The target was homoserine dehydrogenase from a hydrothermal vent metagenome.

Target sequence: MAMVKTRFKVVVLGLGRVGSTFLLKLSQIENVGIDIVAAVEKDSTALGHSIAESSNIPVYTNPREIVKLGEAIDIIFDLTGSAETRKLLRADLARAGNQHTVLVTEVMAHFIWNLMDEVGGLPDFHHDTGY

Starting minibinder: SKLGEKFIADVGRLLLSEPGKLPEAVRELLDDPEVLADLVENFEDAGQEKYAQIFRDRYEEVKKEQEAQ

Predicted complex (target, then binder):
Amino acid sequence: MAMVKTRFKVVVLGLGRVGSTFLLKLSQIENVGIDIVAAVEKDSTALGHSIAESSNIPVYTNPREIVKLGEAIDIIFDLTGSAETRKLLRADLARAGNQHTVLVTEVMAHFIWNLMDEVGGLPDFHHDTGY
Amino acid sequence: SKLGEKFIADVGRLLLSEPGKLPEAVRELLDDPEVLADLVENFEDAGQEKYAQIFRDRYEEVKKEQEAQ
Repeated sequence: MAMVKTRFKVVVLGLGRVGSTFLLKLSQIENVGIDIVAAVEKDSTALGHSIAESSNIPVYTNPREIVKLGEAIDIIFDLTGSAETRKLLRADLARAGNQHTVLVTEVMAHFIWNLMDEVGGLPDFHHDTGY
Repeated sequence: SKLGEKFIADVGRLLLSEPGKLPEAVRELLDDPEVLADLVENFEDAGQEKYAQIFRDRYEEVKKEQEAQ
């Protein structure tokens, strides 16, 4: 079956344990149809910085910086675990008049992960880290 | 957006596929009302009212089962 290749422009918000795992998994899946155009992380010691650097993904420290990218962003995966951060970002997008970008939570990202990965869930090899 | 909304709609469609095709962990999460409430919010934010309503109905169903304890 001939399929139209659609590439979604994605931002990953949060590069802690969940976000770094999400980035790593996406880099390992062929033809996932996702271009990660930016990430946001305020903590310079976060685990995902090295993954983002090796993939040439620019990392910003403030979510407001990605609002300036405007409607070039199709989806923001909010992997910060912060409802306050998500609420503020949603308000900033609305204030900018952006009706294009979809903001999704860690729960939705988890479902997407499982539906896109035939192995299932997040890697189990890191049980000693609490995930 | 049409692209982002379509992507999230595809997720909804796959979540409602035949039960045997979903990982067990995914099926178990669909029995957790806190997970269901979050999922509804995501579909609402993506303009997917059809899927939001389906999972909203699931939320009510699960809550009724819990009240029957």

Every structure and binding outcome here was predicted by computation, not measured.

## Step 1: F7I+D38W

The binder bearing F7I+D38W was predicted to fall far short of the starting design, our first template. The binder's Phe7 had nestled against the target's Phe8, Ile75 and Ile112, while its Asp38 hydrogen-bonded to target Thr105. The variant could not be placed reliably, so either losing the ring or replacing the acid might have been responsible.

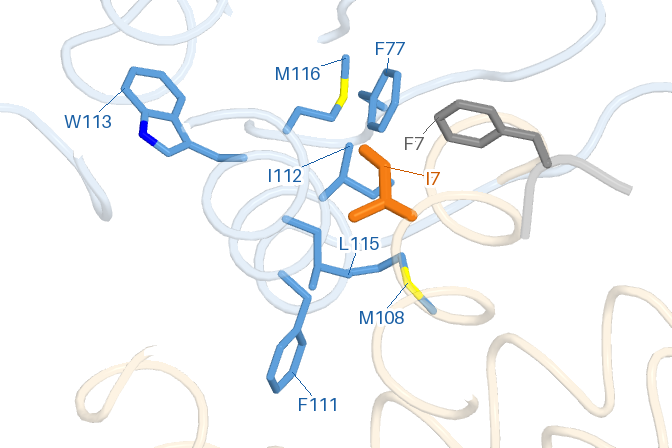
F7I overlaid on the template's pose near target Phe77 and Ile112, with the old side chain gray, the new one orange and target residues blue. The close-ups each come from a single predicted structure, whose polar contacts are dashed; the text goes by what most predictions agree on, which may be fewer bonds.

## Step 2: L3I+N42W

Against the target, the L3I+N42W variant performed far worse than the template in prediction. Binder Leu3 had touched target Thr6, Phe8 and Asp74, and binder Asn42 had hydrogen-bonded to both backbone and side chain of target Thr105. No trustworthy pose emerged, but bulky tryptophan seemed unlikely to reproduce that bonding.

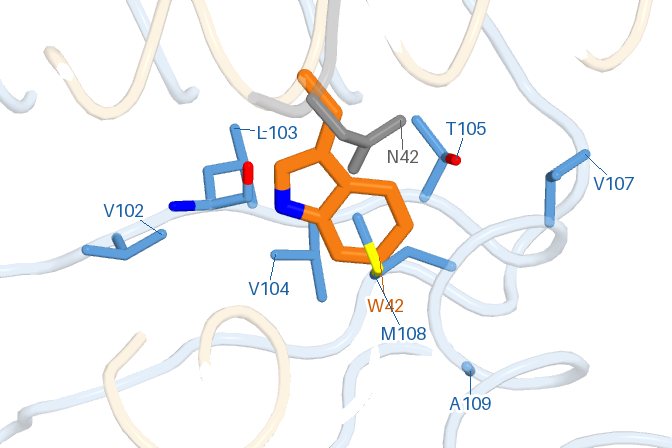
N42W overlaid on the template's pose, near target Val104, Thr105 and Met108.

## Step 3: L14H+P23L

With L14H+P23L in place, modeled engagement of the target was worse than the template's. Binder Leu14 had rested on target Leu115, whereas binder Pro23 only grazed target Asn114. The new pose was uncertain; perhaps polar histidine suited that greasy contact poorly.

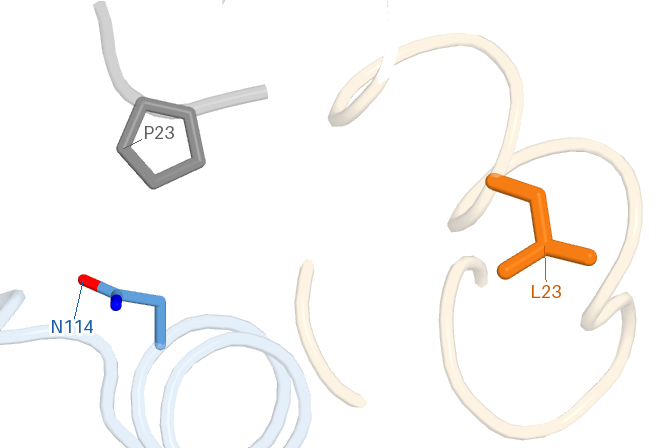
P23L overlaid on the template's pose, beside target Asn114.

## Step 4: D10E+V26H

The predicted outcome for D10E+V26H, compared with the template, was a gain. Binder Asp10 had lacked a steady partner, but the longer Glu10 reached target Pro123. Binder His26 gave up valine's contact with target Phe111 and added a hydrogen bond to target Asn114. Either could have helped, and both entered the template.

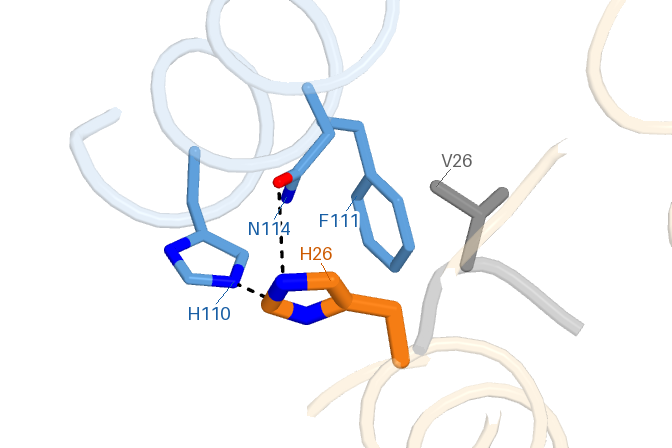
V26H with target His110, Phe111 and Asn114.

## Step 5: K2N+E18K

For this binder, K2N+E18K was computed to be roughly binding-neutral. Where binder Lys2 had brushed target His100, Asn2 hydrogen-bonded to the backbone of target Gln99 and His100. Binder position 18 remained unengaged, and binder Leu14 lost touch with target Pro123. The new bonds brought no net benefit, so the template stayed.

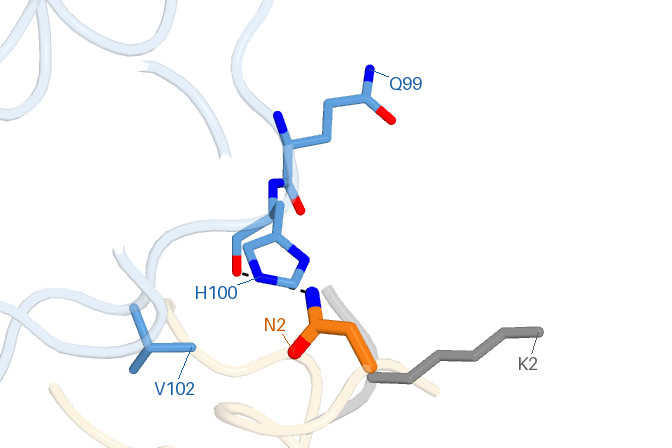
K2N with target Gln99, His100 and Val102.

## Step 6: L15I+K21Q

The binder bearing L15I+K21Q was predicted to perform much like the template. Its Ile15 met target Phe111 as leucine had, but its Gln21 dropped lysine's contact with target Glu118. Elsewhere, binder Ile8 gained target Val104 and Met108, while binder Glu41 lost its salt bridge to target Arg90. These shifts may have canceled out, and neither change was kept.

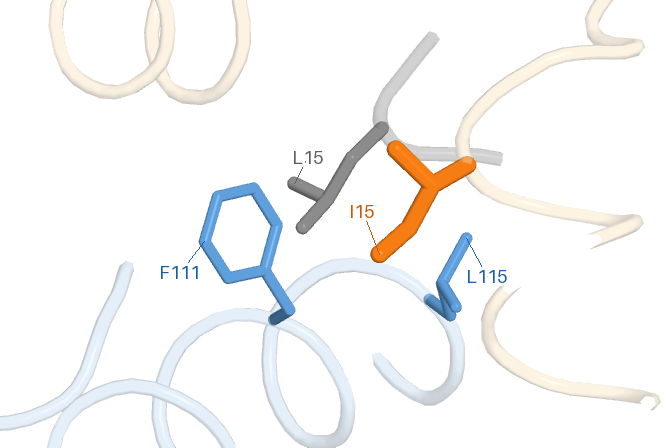
L15I with target Phe111 and Leu115.

## Step 7: P23R+R27K+N42E

Against the target, the P23R+R27K+N42E variant was expected to do far worse than the template. Binder Pro23 and Arg27 had made little or no contact, so suspicion fell on binder Asn42: unlike its amide, a charged glutamate cannot donate a hydrogen bond. Without a dependable pose, that remained an inference.

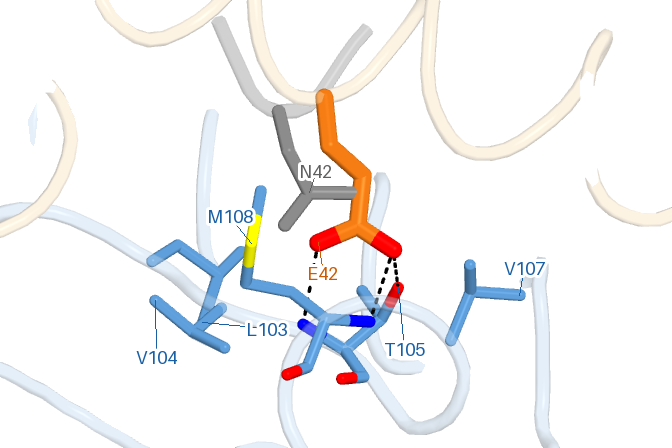
N42E with target Val104, Thr105 and Met108.

## Step 8: F7Y+L15Y+L29I

With F7Y+L15Y+L29I in place, the target was predicted to be engaged less well than by the template. Binder Tyr7 kept most of phenylalanine's partners but lost target Leu122. Binder Tyr15 still met target Phe111, while binder Ile29 and Val35 no longer did. Hydroxyl groups may have been unwelcome on this oily surface, although no change was tested alone.

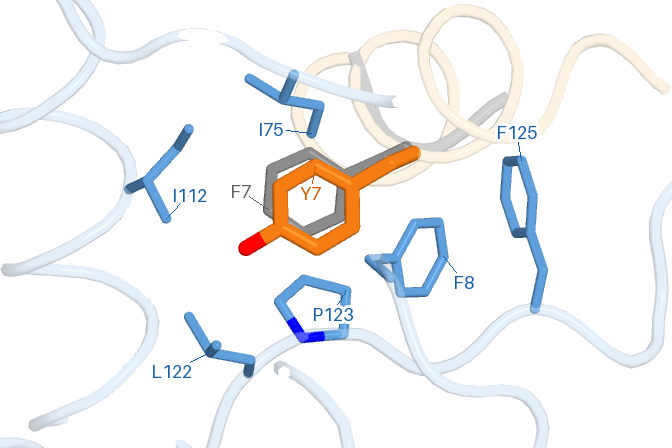
F7Y among target Phe8, Ile75, Ile112 and Leu122.

## Step 9: K2N+L29K+D38E

Relative to the template, the computed outcome for K2N+L29K+D38E was a gain. Binder Glu38 preserved aspartate's hydrogen bond to target Thr105 and added one to the backbone of target Val107. Binder Asn2 bonded to the backbone of target His100, while binder Lys29 largely let go of target Phe111. Since K2N had already appeared in a neutral step, glutamate's longer reach was a plausible but unproven explanation. All three changes were carried forward.

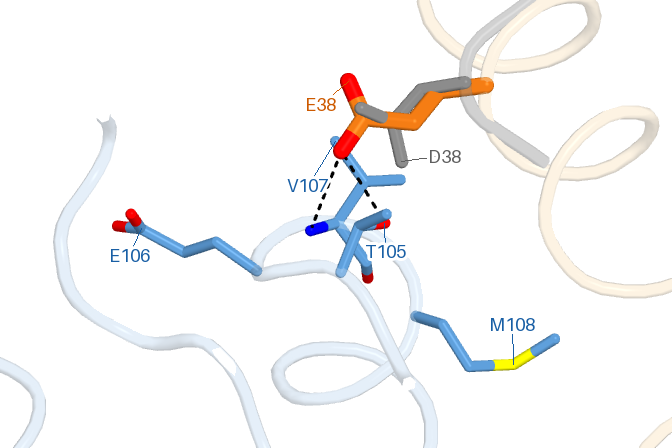
D38E with target Thr105, Glu106, Val107 and Met108.

## Step 10: K21Q+E41D

For this binder, K21Q+E41D hindered predicted binding. Its Glu41 had formed salt bridges with target Arg86 and Arg90, but the shorter Asp41 scarcely reached Arg86. Its Gln21 lost lysine's contact with target Val119. K21Q had been tolerated in step 6, so the shortened acid seemed the likelier cause.

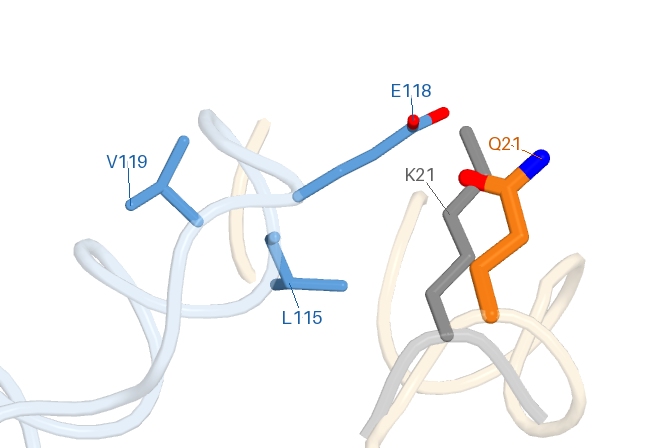
K21Q with target Leu115, Glu118 and Val119.

## Step 11: E5D+L22I+H26L

The binder bearing E5D+L22I+H26L underperformed the template in prediction. Its Leu26 lay against target His110, Phe111 and Asn114 without histidine's hydrogen bond. Its Ile22 kept target Phe111 but lost target Leu115, and its position 5 remained peripheral. Binder Glu10, Lys21 and Val35 also shed contacts, suggesting a broader disturbance of the fit.

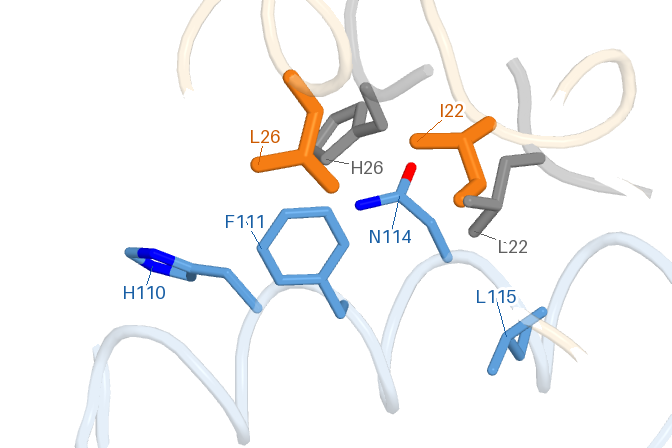
H26L and L22I with target His110, Phe111, Asn114 and Leu115.

## Step 12: P19A+H26V

Against the target, the P19A+H26V variant was predicted to perform better than the template, and it took over that role. The restored binder Val26 touched target Phe111 and Asn114, so histidine's hydrogen bond appeared dispensable. Binder Ala19, like proline, had no steady partner, yet the binder's Phe7, Glu18 and Pro23 gained the target's Phe77, Val119 and Glu118, respectively. Removing a helical proline may have let the binder settle differently, though the two changes were never separated.

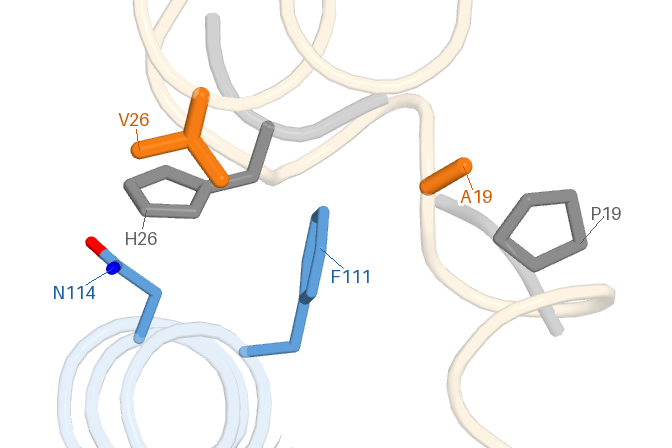
H26V and P19A, shown with target Phe111 and Asn114.

## Step 13: L14I+L22A

With L14I+L22A in place, modeled engagement was far poorer than the template's. Both binder leucines had leaned on target Leu115, with Leu14 also reaching target Pro123. The variant had no convincing placement, but reshaping one side chain and trimming the other could have uncovered that patch.

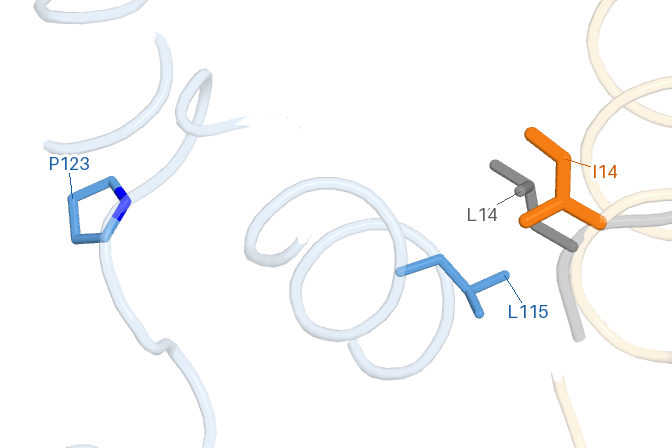
L14I with target Leu115 and Pro123.

## Step 14: G4L+I8Y

Set against the template, the predicted outcome for G4L+I8Y was a large loss. Binder Gly4 had skimmed target Asp74, Ile75 and Val102, and binder Ile8 had sat on target Val104. Both replacements added bulk, so crowding was a reasonable guess, with no reliable pose to confirm it.

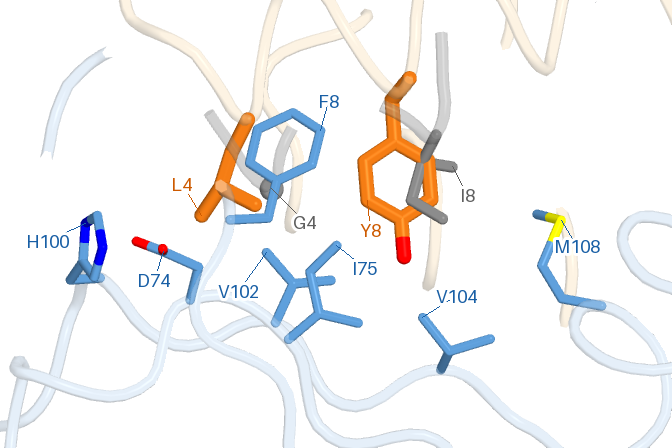
G4L and I8Y with target Asp74, Ile75, Val102 and Val104.

## Step 15: N2K+N42R

For this binder, N2K+N42R was computed to hinder binding severely. Its Asn2 had hydrogen-bonded to target His100 and its Asn42 to target Thr105; the variant's contacts could not be resolved. Earlier templates had carried Lys2, which pointed toward Arg42, a long, positive side chain introduced near the target's own arginines.

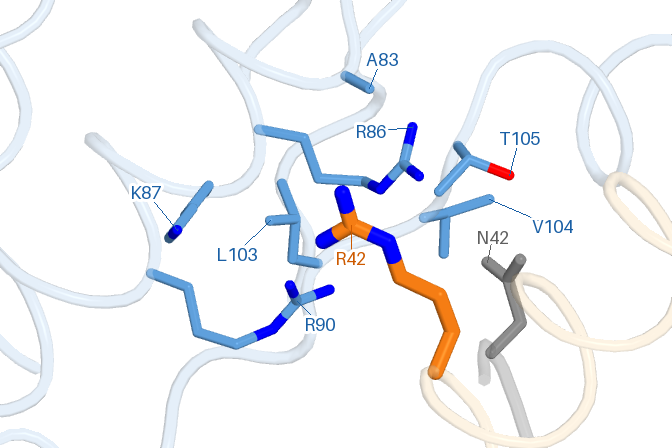
N42R overlaid on the template's pose, near target Arg86, Arg90 and Thr105.

## Step 16: L3N+F7S

The binder bearing L3N+F7S was predicted to trail the template by a wide margin. Its Leu3 had covered target Thr6, Phe8 and Asp74, and its Phe7 had occupied a broad hydrophobic pocket. No pose was credible, and the polar replacements probably forfeited much of that packing.

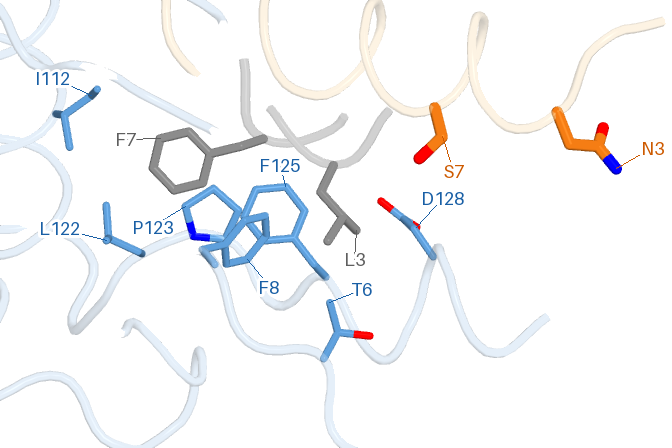
F7S and L3N overlaid on the template's pose, near target Thr6, Phe8, Ile112 and Phe125.

## What the target favored

The best design came from step 12 and differed from the start by K2N+D10E+P19A+L29K+D38E. It was predicted to bind far better than the start, with moderate confidence in its modeled interface.

Final sequence: SNLGEKFIAEVGRLLLSEAGKLPEAVREKLDDPEVLAELVENFEDAGQEKYAQIFRDRYEEVKKEQEAQ

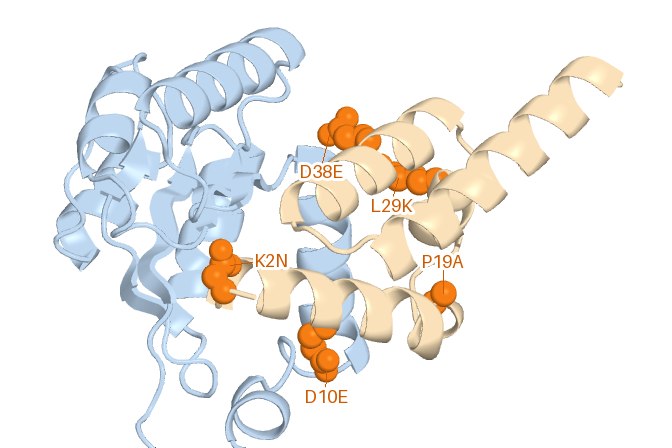
The final complex, with the target pale blue, the binder pale orange and side chains that differ from the start as orange spheres.

So what did this target want? The predictions favored a hydrophobic binder face, with Phe7 in the pocket formed by target Phe8, Ile75, Phe77, Ile112, Leu122, Pro123 and Phe125, and binder Leu3 alongside. Binder Leu14 and Leu22 covered target Leu115, while binder Leu15, Val26, Leu30, Val35 and Leu39 surrounded target Phe111.

Beside that face, they favored well-matched polar groups: the binder's Asn42 amide and Glu38 carboxylate bonding to target Thr105, and its acidic Glu41 and Asp45 pairing with target Arg90, with Glu41 also reaching target Arg86.

Because changes always came in groups, the warnings were inferences. On the binder, the predictions argued against replacing Phe7 or Asn42, adding bulk at positions 4 and 8, disturbing the leucines at 14 and 22, or shortening Glu41. An extra hydrogen bond did not reliably improve predicted binding.